# Walking through a nanobody interface with a DUF1292 protein

The starting design is a 113-residue nanobody (VHH), modelled against a DUF1292 domain-containing protein from Clostridiaceae. Every structure and binding outcome here is computed, and nothing has been measured.

Target sequence: MEKTINVLDEKGNPIQLDIIDVLNVENNQYVIVGAQNSDEAYAYRAIPKGKEVEYVSIGEGAEFNKVLNAYNEKHKDEE

Starting design: EVQLVESGGGVVQPGGSLRLSCVASRIDLSRNDMAWYRQTPGNQRDWLATILSKGYTFYADSVKGRFTVSRDNAKNTVYLQMNSLRPEDTALYYCRDERDGYWGQGTLVTVSS

The two are predicted to dock like this:
Amino acid sequence: MEKTINVLDEKGNPIQLDIIDVLNVENNQYVIVGAQNSDEAYAYRAIPKGKEVEYVSIGEGAEFNKVLNAYNEKHKDEE
Amino acid sequence: EVQLVESGGGVVQPGGSLRLSCVASRIDLSRNDMAWYRQTPGNQRDWLATILSKGYTFYADSVKGRFTVSRDNAKNTVYLQMNSLRPEDTALYYCRDERDGYWGQGTLVTVSS
């Protein structure tokens, strides 16, 4: 699949992040991403816009918790 | 029985640093996502940071850049390094096993001049 996405930082500048995982939760697609030189990760909702995909912040509440729970379910049997 | 035991809390001045530890017994943390939360009286526990079993980390905006979560699987321990502490960081700090839902008893951090 894609190995990176582009998102906007706090100043509106594009930054490139590596895709760690792709998840489908209910009717939405999400990505877990991180910078190449960091263990720090982030979650975004992926919204198809024709040939492009828009990535939107999901906050730190219920939607974020659903995404992490889905990650745990997807990976619970992996070694 | 499974236990998570936090330690490292104490009293520190604003701008100071503390390192919290969470040691697990009777559960192997190497496969578990672990998180830190904090709680002030009368409020719900606030999520602060999560570290995945694979080592990826997530942070709440309120602590990003100041707190660092890490793990040492050989010691069955998760850490929270807290820098640039502020009075509003005063709280009871808990670790949690996000896979199985176990909580520690908490360790108190007081940031006071």

Residues are numbered sequentially along each chain, without an antibody numbering scheme, and mutations are always in the binder.

The nanobody sits on the target mainly through its second binding loop, CDR2. Binder T57 forms backbone-to-backbone hydrogen bonds with target D39 and A41, while binder F58 rests against target I32, A41, Y42, F64 and L68. Around them, binder L52, Y56 and Y59 touch target Y71, I20 and E40 respectively, and binder K54 forms a salt bridge with target E78. From the nanobody framework, W47 lies against target E60 and F64, and D61 makes a backbone hydrogen bond with E60 despite their like charges.

Each mutant is built on the best design so far, called the current lead, and compared with it.

## Mutant 1: L52K and Y59R

On a quick pass, L52K with Y59R seems to hurt predicted binding badly. The leucine lies against target Y71 and the tyrosine against target E40, and both give way to flexible, positively charged side chains. The mutant cannot be placed reliably on the target, so there are no new contacts to read, and neither mutation can be singled out.

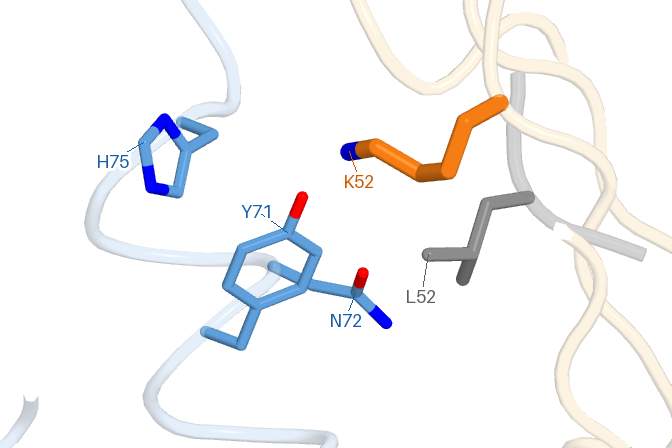
L52K near target Y71, N72 and H75, with the old side chain in gray, the new one in orange and target residues in blue. In every panel, a dashed line is a polar contact in that particular model; only those that persist from model to model count as bonds in the text.

## Mutant 2: L52F, Y56H and F58R

The model suggests that L52F, Y56H and F58R leave affinity far lower than before. No dependable binding arrangement emerges. Putting a charge where binder F58 meets a largely hydrophobic patch is a plausible cause, but the residues facing target Y71 and I20 change too.

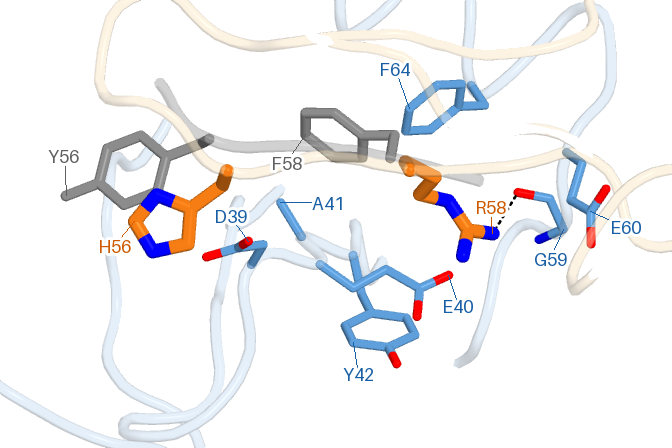
F58R and Y56H, with target residues including D39, Y42 and F64.

## Mutant 3: R31S, G55L and Y59R

Once R31S, G55L and Y59R are introduced, the nanobody is predicted to become a weaker binder. Binder positions 31 and 55 only graze target E79 and D39, before and after. Binder R59 gains a salt bridge with target E40, and binder R99 a hydrogen bond to the backbone of target K76. Losing the tyrosine's packing or the glycine's backbone freedom may outweigh these gains. The starting design remains the current lead.

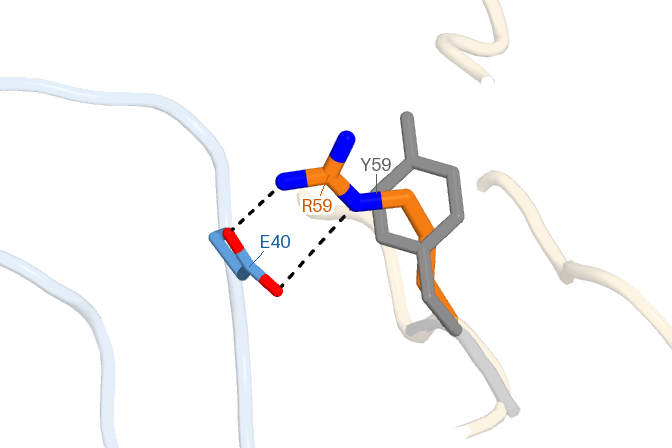
Y59R beside target E40.

## Mutant 4: T57I

A first look at T57I suggests that it helps predicted binding. This CDR2 position keeps its backbone pairing with target D39 and A41, and trades an additional hydrogen bond to the D39 backbone for packing against that residue. Isoleucine is beta-branched like threonine, so it probably supports the same extended backbone while offering more nonpolar surface. This mutant becomes the current lead.

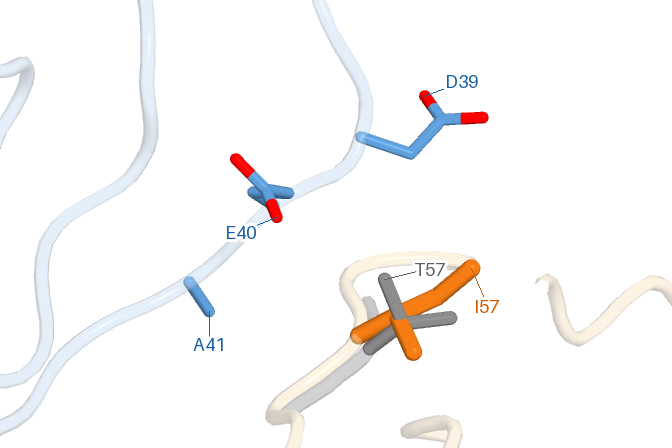
T57I beside target D39, E40 and A41.

## Mutant 5: F58W

According to the model, F58W leaves affinity much lower than before. Phenylalanine contacts five target residues across strand and helix, whereas the tryptophan mutant finds no trustworthy placement. Both side chains are aromatic, so the likely problem is fitting the larger double ring into this patch.

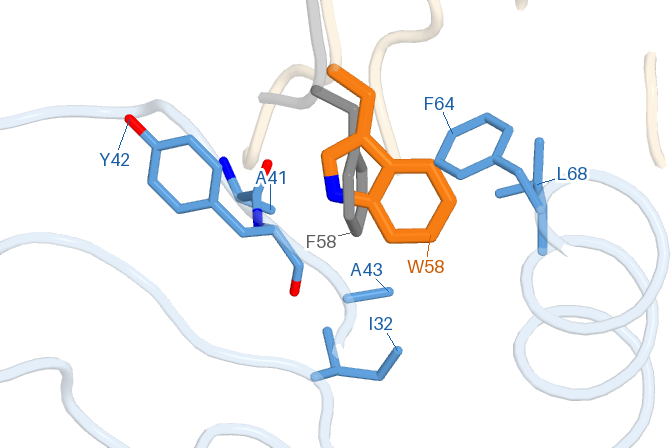
F58W among target I32, A41, Y42, A43, F64 and L68.

## Mutant 6: Y56F

With Y56F in place, the nanobody is expected to bind neither more tightly nor more weakly. Either ring rests on target I20, which suggests that the hydroxyl contributes little here. The current lead stays as it is.

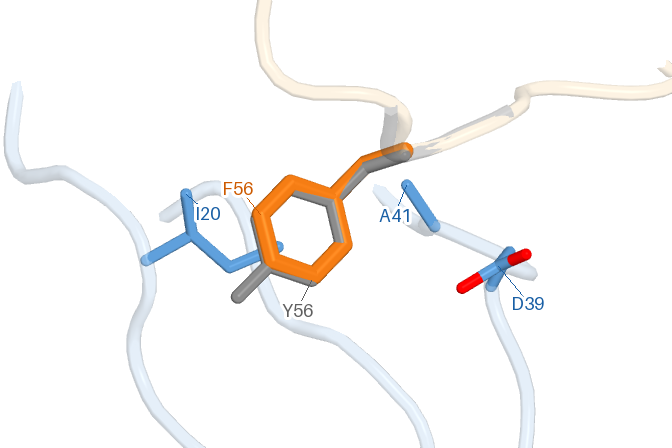
Y56F near target I20, D39 and A41.

## Mutant 7: D33L, F58W and Y59H

At first pass, D33L, F58W and Y59H seem to hurt modelled binding severely. In the current lead, binder D33 in CDR1 brushes target Y71 and N72, binder F58 covers the hydrophobic patch, and binder Y59 meets target E40. The mutant's position on the target is too uncertain to interpret. F58W is damaging alone and could account for the drop, so we learn little about the other two.

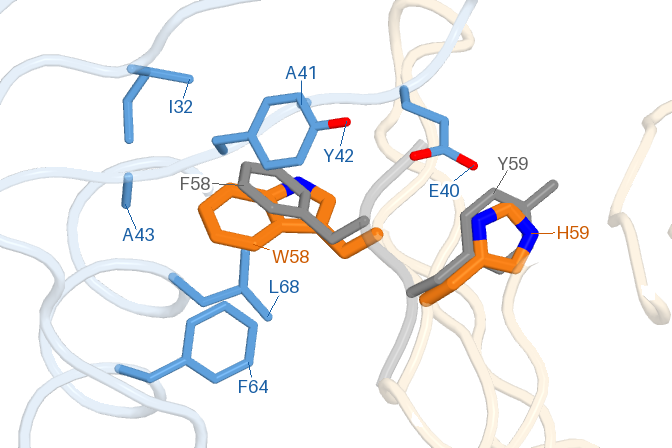
F58W and Y59H, with target residues including I32, E40, F64 and L68.

## Mutant 8: I57H

The model suggests that I57H leaves affinity far below that of the current lead. Histidine keeps the backbone bonds to target D39 and A41 and the packing on D39, and binder Y56 even gains a contact with D39. These contacts do not explain the loss. One possibility is that a ring supports this stretch of backbone less well than a beta-branched side chain.

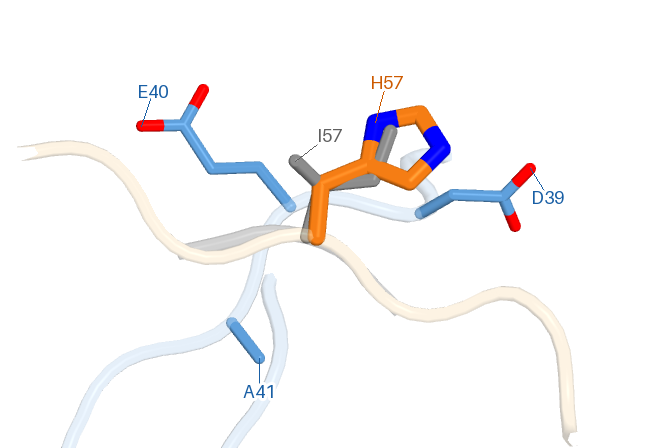
I57H beside target D39, E40 and A41.

## Mutant 9: L52I and Y56F

Once L52I and Y56F are introduced, the nanobody becomes a tighter binder in the prediction. Binder I52 still meets target Y71, while binder F56 now reaches target G34 and D39 as well as I20. New hydrogen bonds link binder S53 to target Y71, and binder R31 and K54 to the backbones of target E78 and I20 respectively.

Since Y56F alone is neutral, L52I may be resettling the loop, either by itself or together with F56. Both mutations are carried forward.

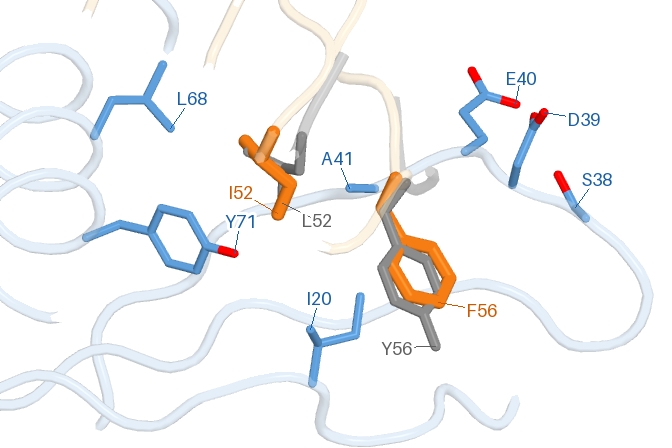
Y56F and L52I, with target residues including I20, D39 and Y71.

## Mutant 10: K54I and R99H

A quick look at K54I with R99H suggests that they hurt predicted binding. Binder K54 hydrogen-bonds to the backbone of target I20 and engages target Y71 through packing and a backbone hydrogen bond; isoleucine merely leans on I20. In CDR3, H99 keeps the bond to the target K76 backbone but loses arginine's contact with target N72. Binder F56 picks up target A41, apparently too little to compensate. Either mutation could be responsible, and neither is kept.

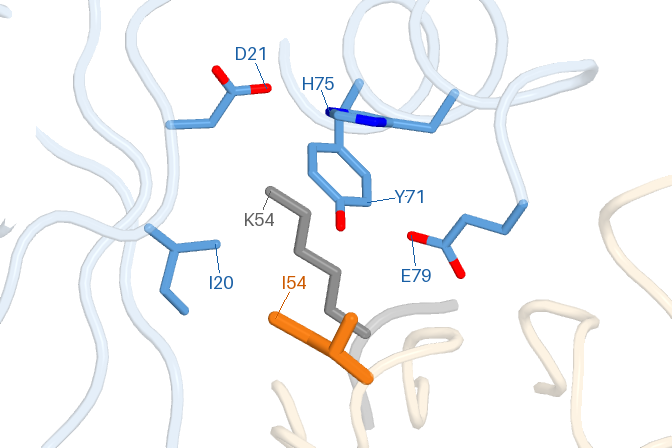
K54I near target I20, D21, Y71, H75 and E79.

## Mutant 11: N32R

The model indicates that N32R leaves affinity higher than before. Neither side chain at this CDR1 position makes a lasting contact with the target, so the effect appears indirect. Binder E98 gains a backbone hydrogen bond with target N72, perhaps through a shift in the loops, and added positive charge may suit this acidic target. N32R joins the current lead.

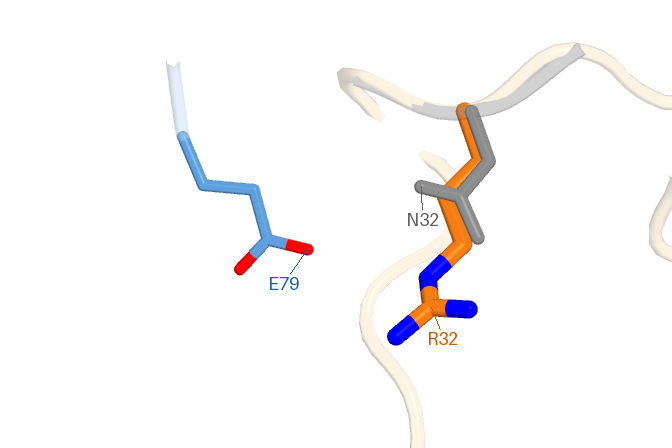
N32R, shown with target E79.

## Mutant 12: R31Y, D33V and E98T

With R31Y, D33V and E98T introduced, the nanobody is predicted to bind more tightly. Binder Y31 lies against target E78 and E79, where arginine meets only E79. Binder V33 extends the packing on target Y71 to N72. In CDR3, T98 hydrogen-bonds to target N72, replacing the backbone bond made by E98.

A closer fit to the target helix and the removal of two negative charges could both contribute, though no mutation is tested separately. All three pass into the current lead.

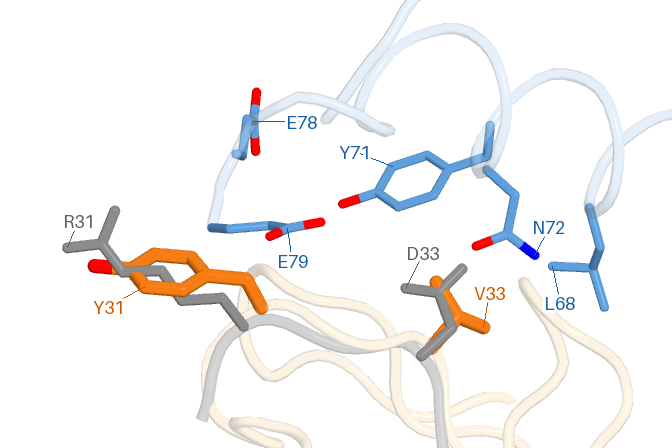
D33V and R31Y near target L68, Y71, N72, E78 and E79.

## Mutant 13: G55M and T98S

On a quick pass, G55M with T98S seems to hurt computed binding greatly. Binder M55, like the glycine, hardly reaches target D39. Binder S98 loses the hydrogen bond to target N72, and binder K54 loses its bond to the target I20 backbone. Threonine's methyl may help orient its hydroxyl, and glycine may allow the turn that positions K54, but the two effects cannot be separated.

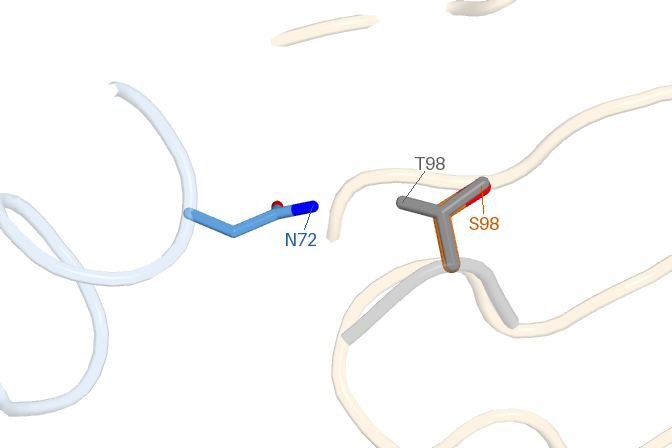
T98S beside target N72.

## Mutant 14: I57P

The model suggests that I57P leaves affinity far lower than before. Proline has no backbone NH to donate, which fits the loss of the hydrogen bond to target D39 while the one to A41 survives. Although proline touches target D39 and E40, its neighbors loosen: binder F56 leaves target G34 and D39, and binder F58 leaves target A43.

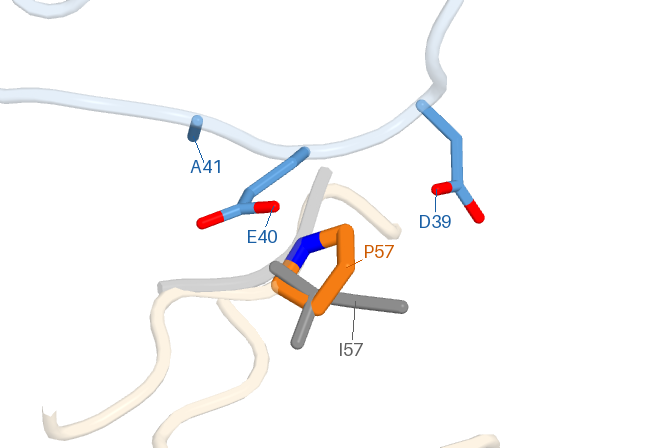
I57P beside target D39, E40 and A41.

## Mutant 15: Y31R, V33P and K54G

Once Y31R, V33P and K54G are introduced, the nanobody is expected to be a weaker binder. Binder R31 swaps the tyrosine's packing for a hydrogen bond to the target E78 backbone. Binder P33 keeps target N72 but loses Y71, and binder G54 gives up the bond to target I20. The contact of binder F56 with target G34 and the bond from binder T98 to target N72 also disappear, so the cost may be spread over several positions.

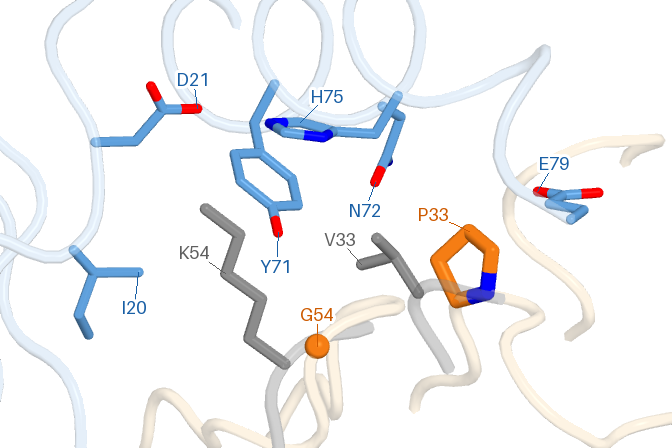
V33P and K54G, with target residues including I20, Y71 and N72.

## Mutant 16: I52Y, I57F and T98W

A first look at I52Y, I57F and T98W suggests that they hurt predicted binding sharply. Three compact side chains, facing target Y71, D39 and N72 respectively, become bulky aromatics. Crowding is a reasonable guess, but the model offers no reliable complex in which to check it.

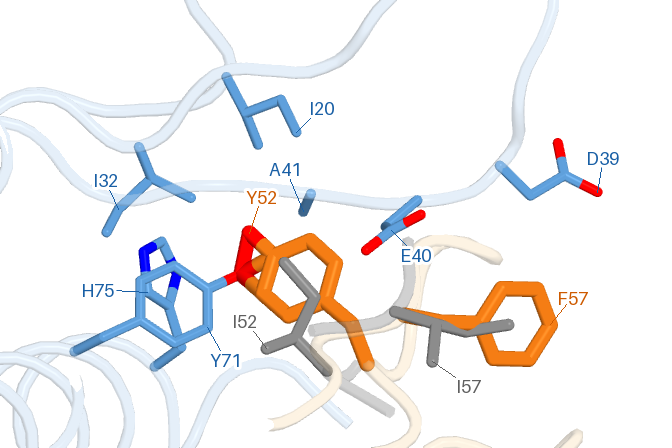
I57F and I52Y, with target residues including I20, D39, A41 and Y71.

## The final design

The best design is mutant 12, which is predicted to bind far better than the start. It carries R31Y, N32R, D33V, L52I, Y56F, T57I and E98T.

Final sequence: EVQLVESGGGVVQPGGSLRLSCVASRIDLSYRVMAWYRQTPGNQRDWLATIISKGFIFYADSVKGRFTVSRDNAKNTVYLQMNSLRPEDTALYYCRDTRDGYWGQGTLVTVSS

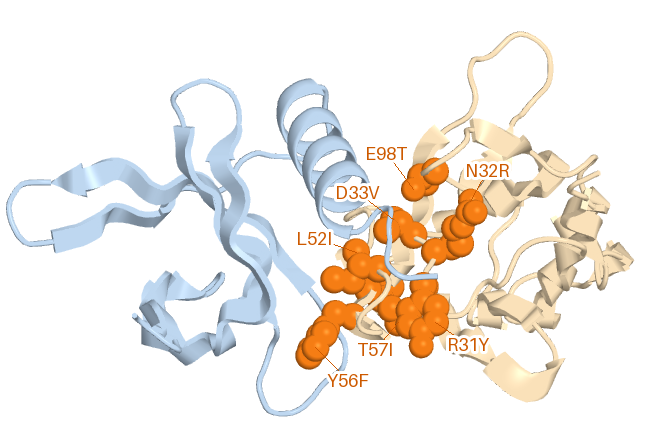
The whole final complex, with the target in pale blue, the binder in pale orange and the side chains that differ from the start as orange spheres.

## What this target wants from a binder

The predictions favor an interface centered on CDR2. Binder position 58 is best left as phenylalanine, against target I32, A41, Y42, A43, F64 and L68. Binder position 57 needs a backbone able to pair with target D39 and A41, and isoleucine is the best residue tried there. Binder I52 and F56 are favored as a pair against target Y71 and I20, supported by hydrogen bonds from binder S53 and K54.

Around this core, the favored combination places binder Y31 on target E78 and E79, a small hydrophobic V33 on target Y71 and N72, and a hydrogen-bonding T98 at target N72. Binder R32 appears to help indirectly, while binder R99 contacts target N72 and K76 and forms a salt bridge with E79.

The clearest substitutions to avoid in the binder are tryptophan at 58 and histidine or proline at 57. Replacing binder K54, G55 or Y59, or putting lysine or an aromatic at 52, also fares poorly, though these are tried only alongside other mutations. Even on this acidic target, the predictions seem to favor close fit and intact backbone pairing over simply adding positive charge at the interface.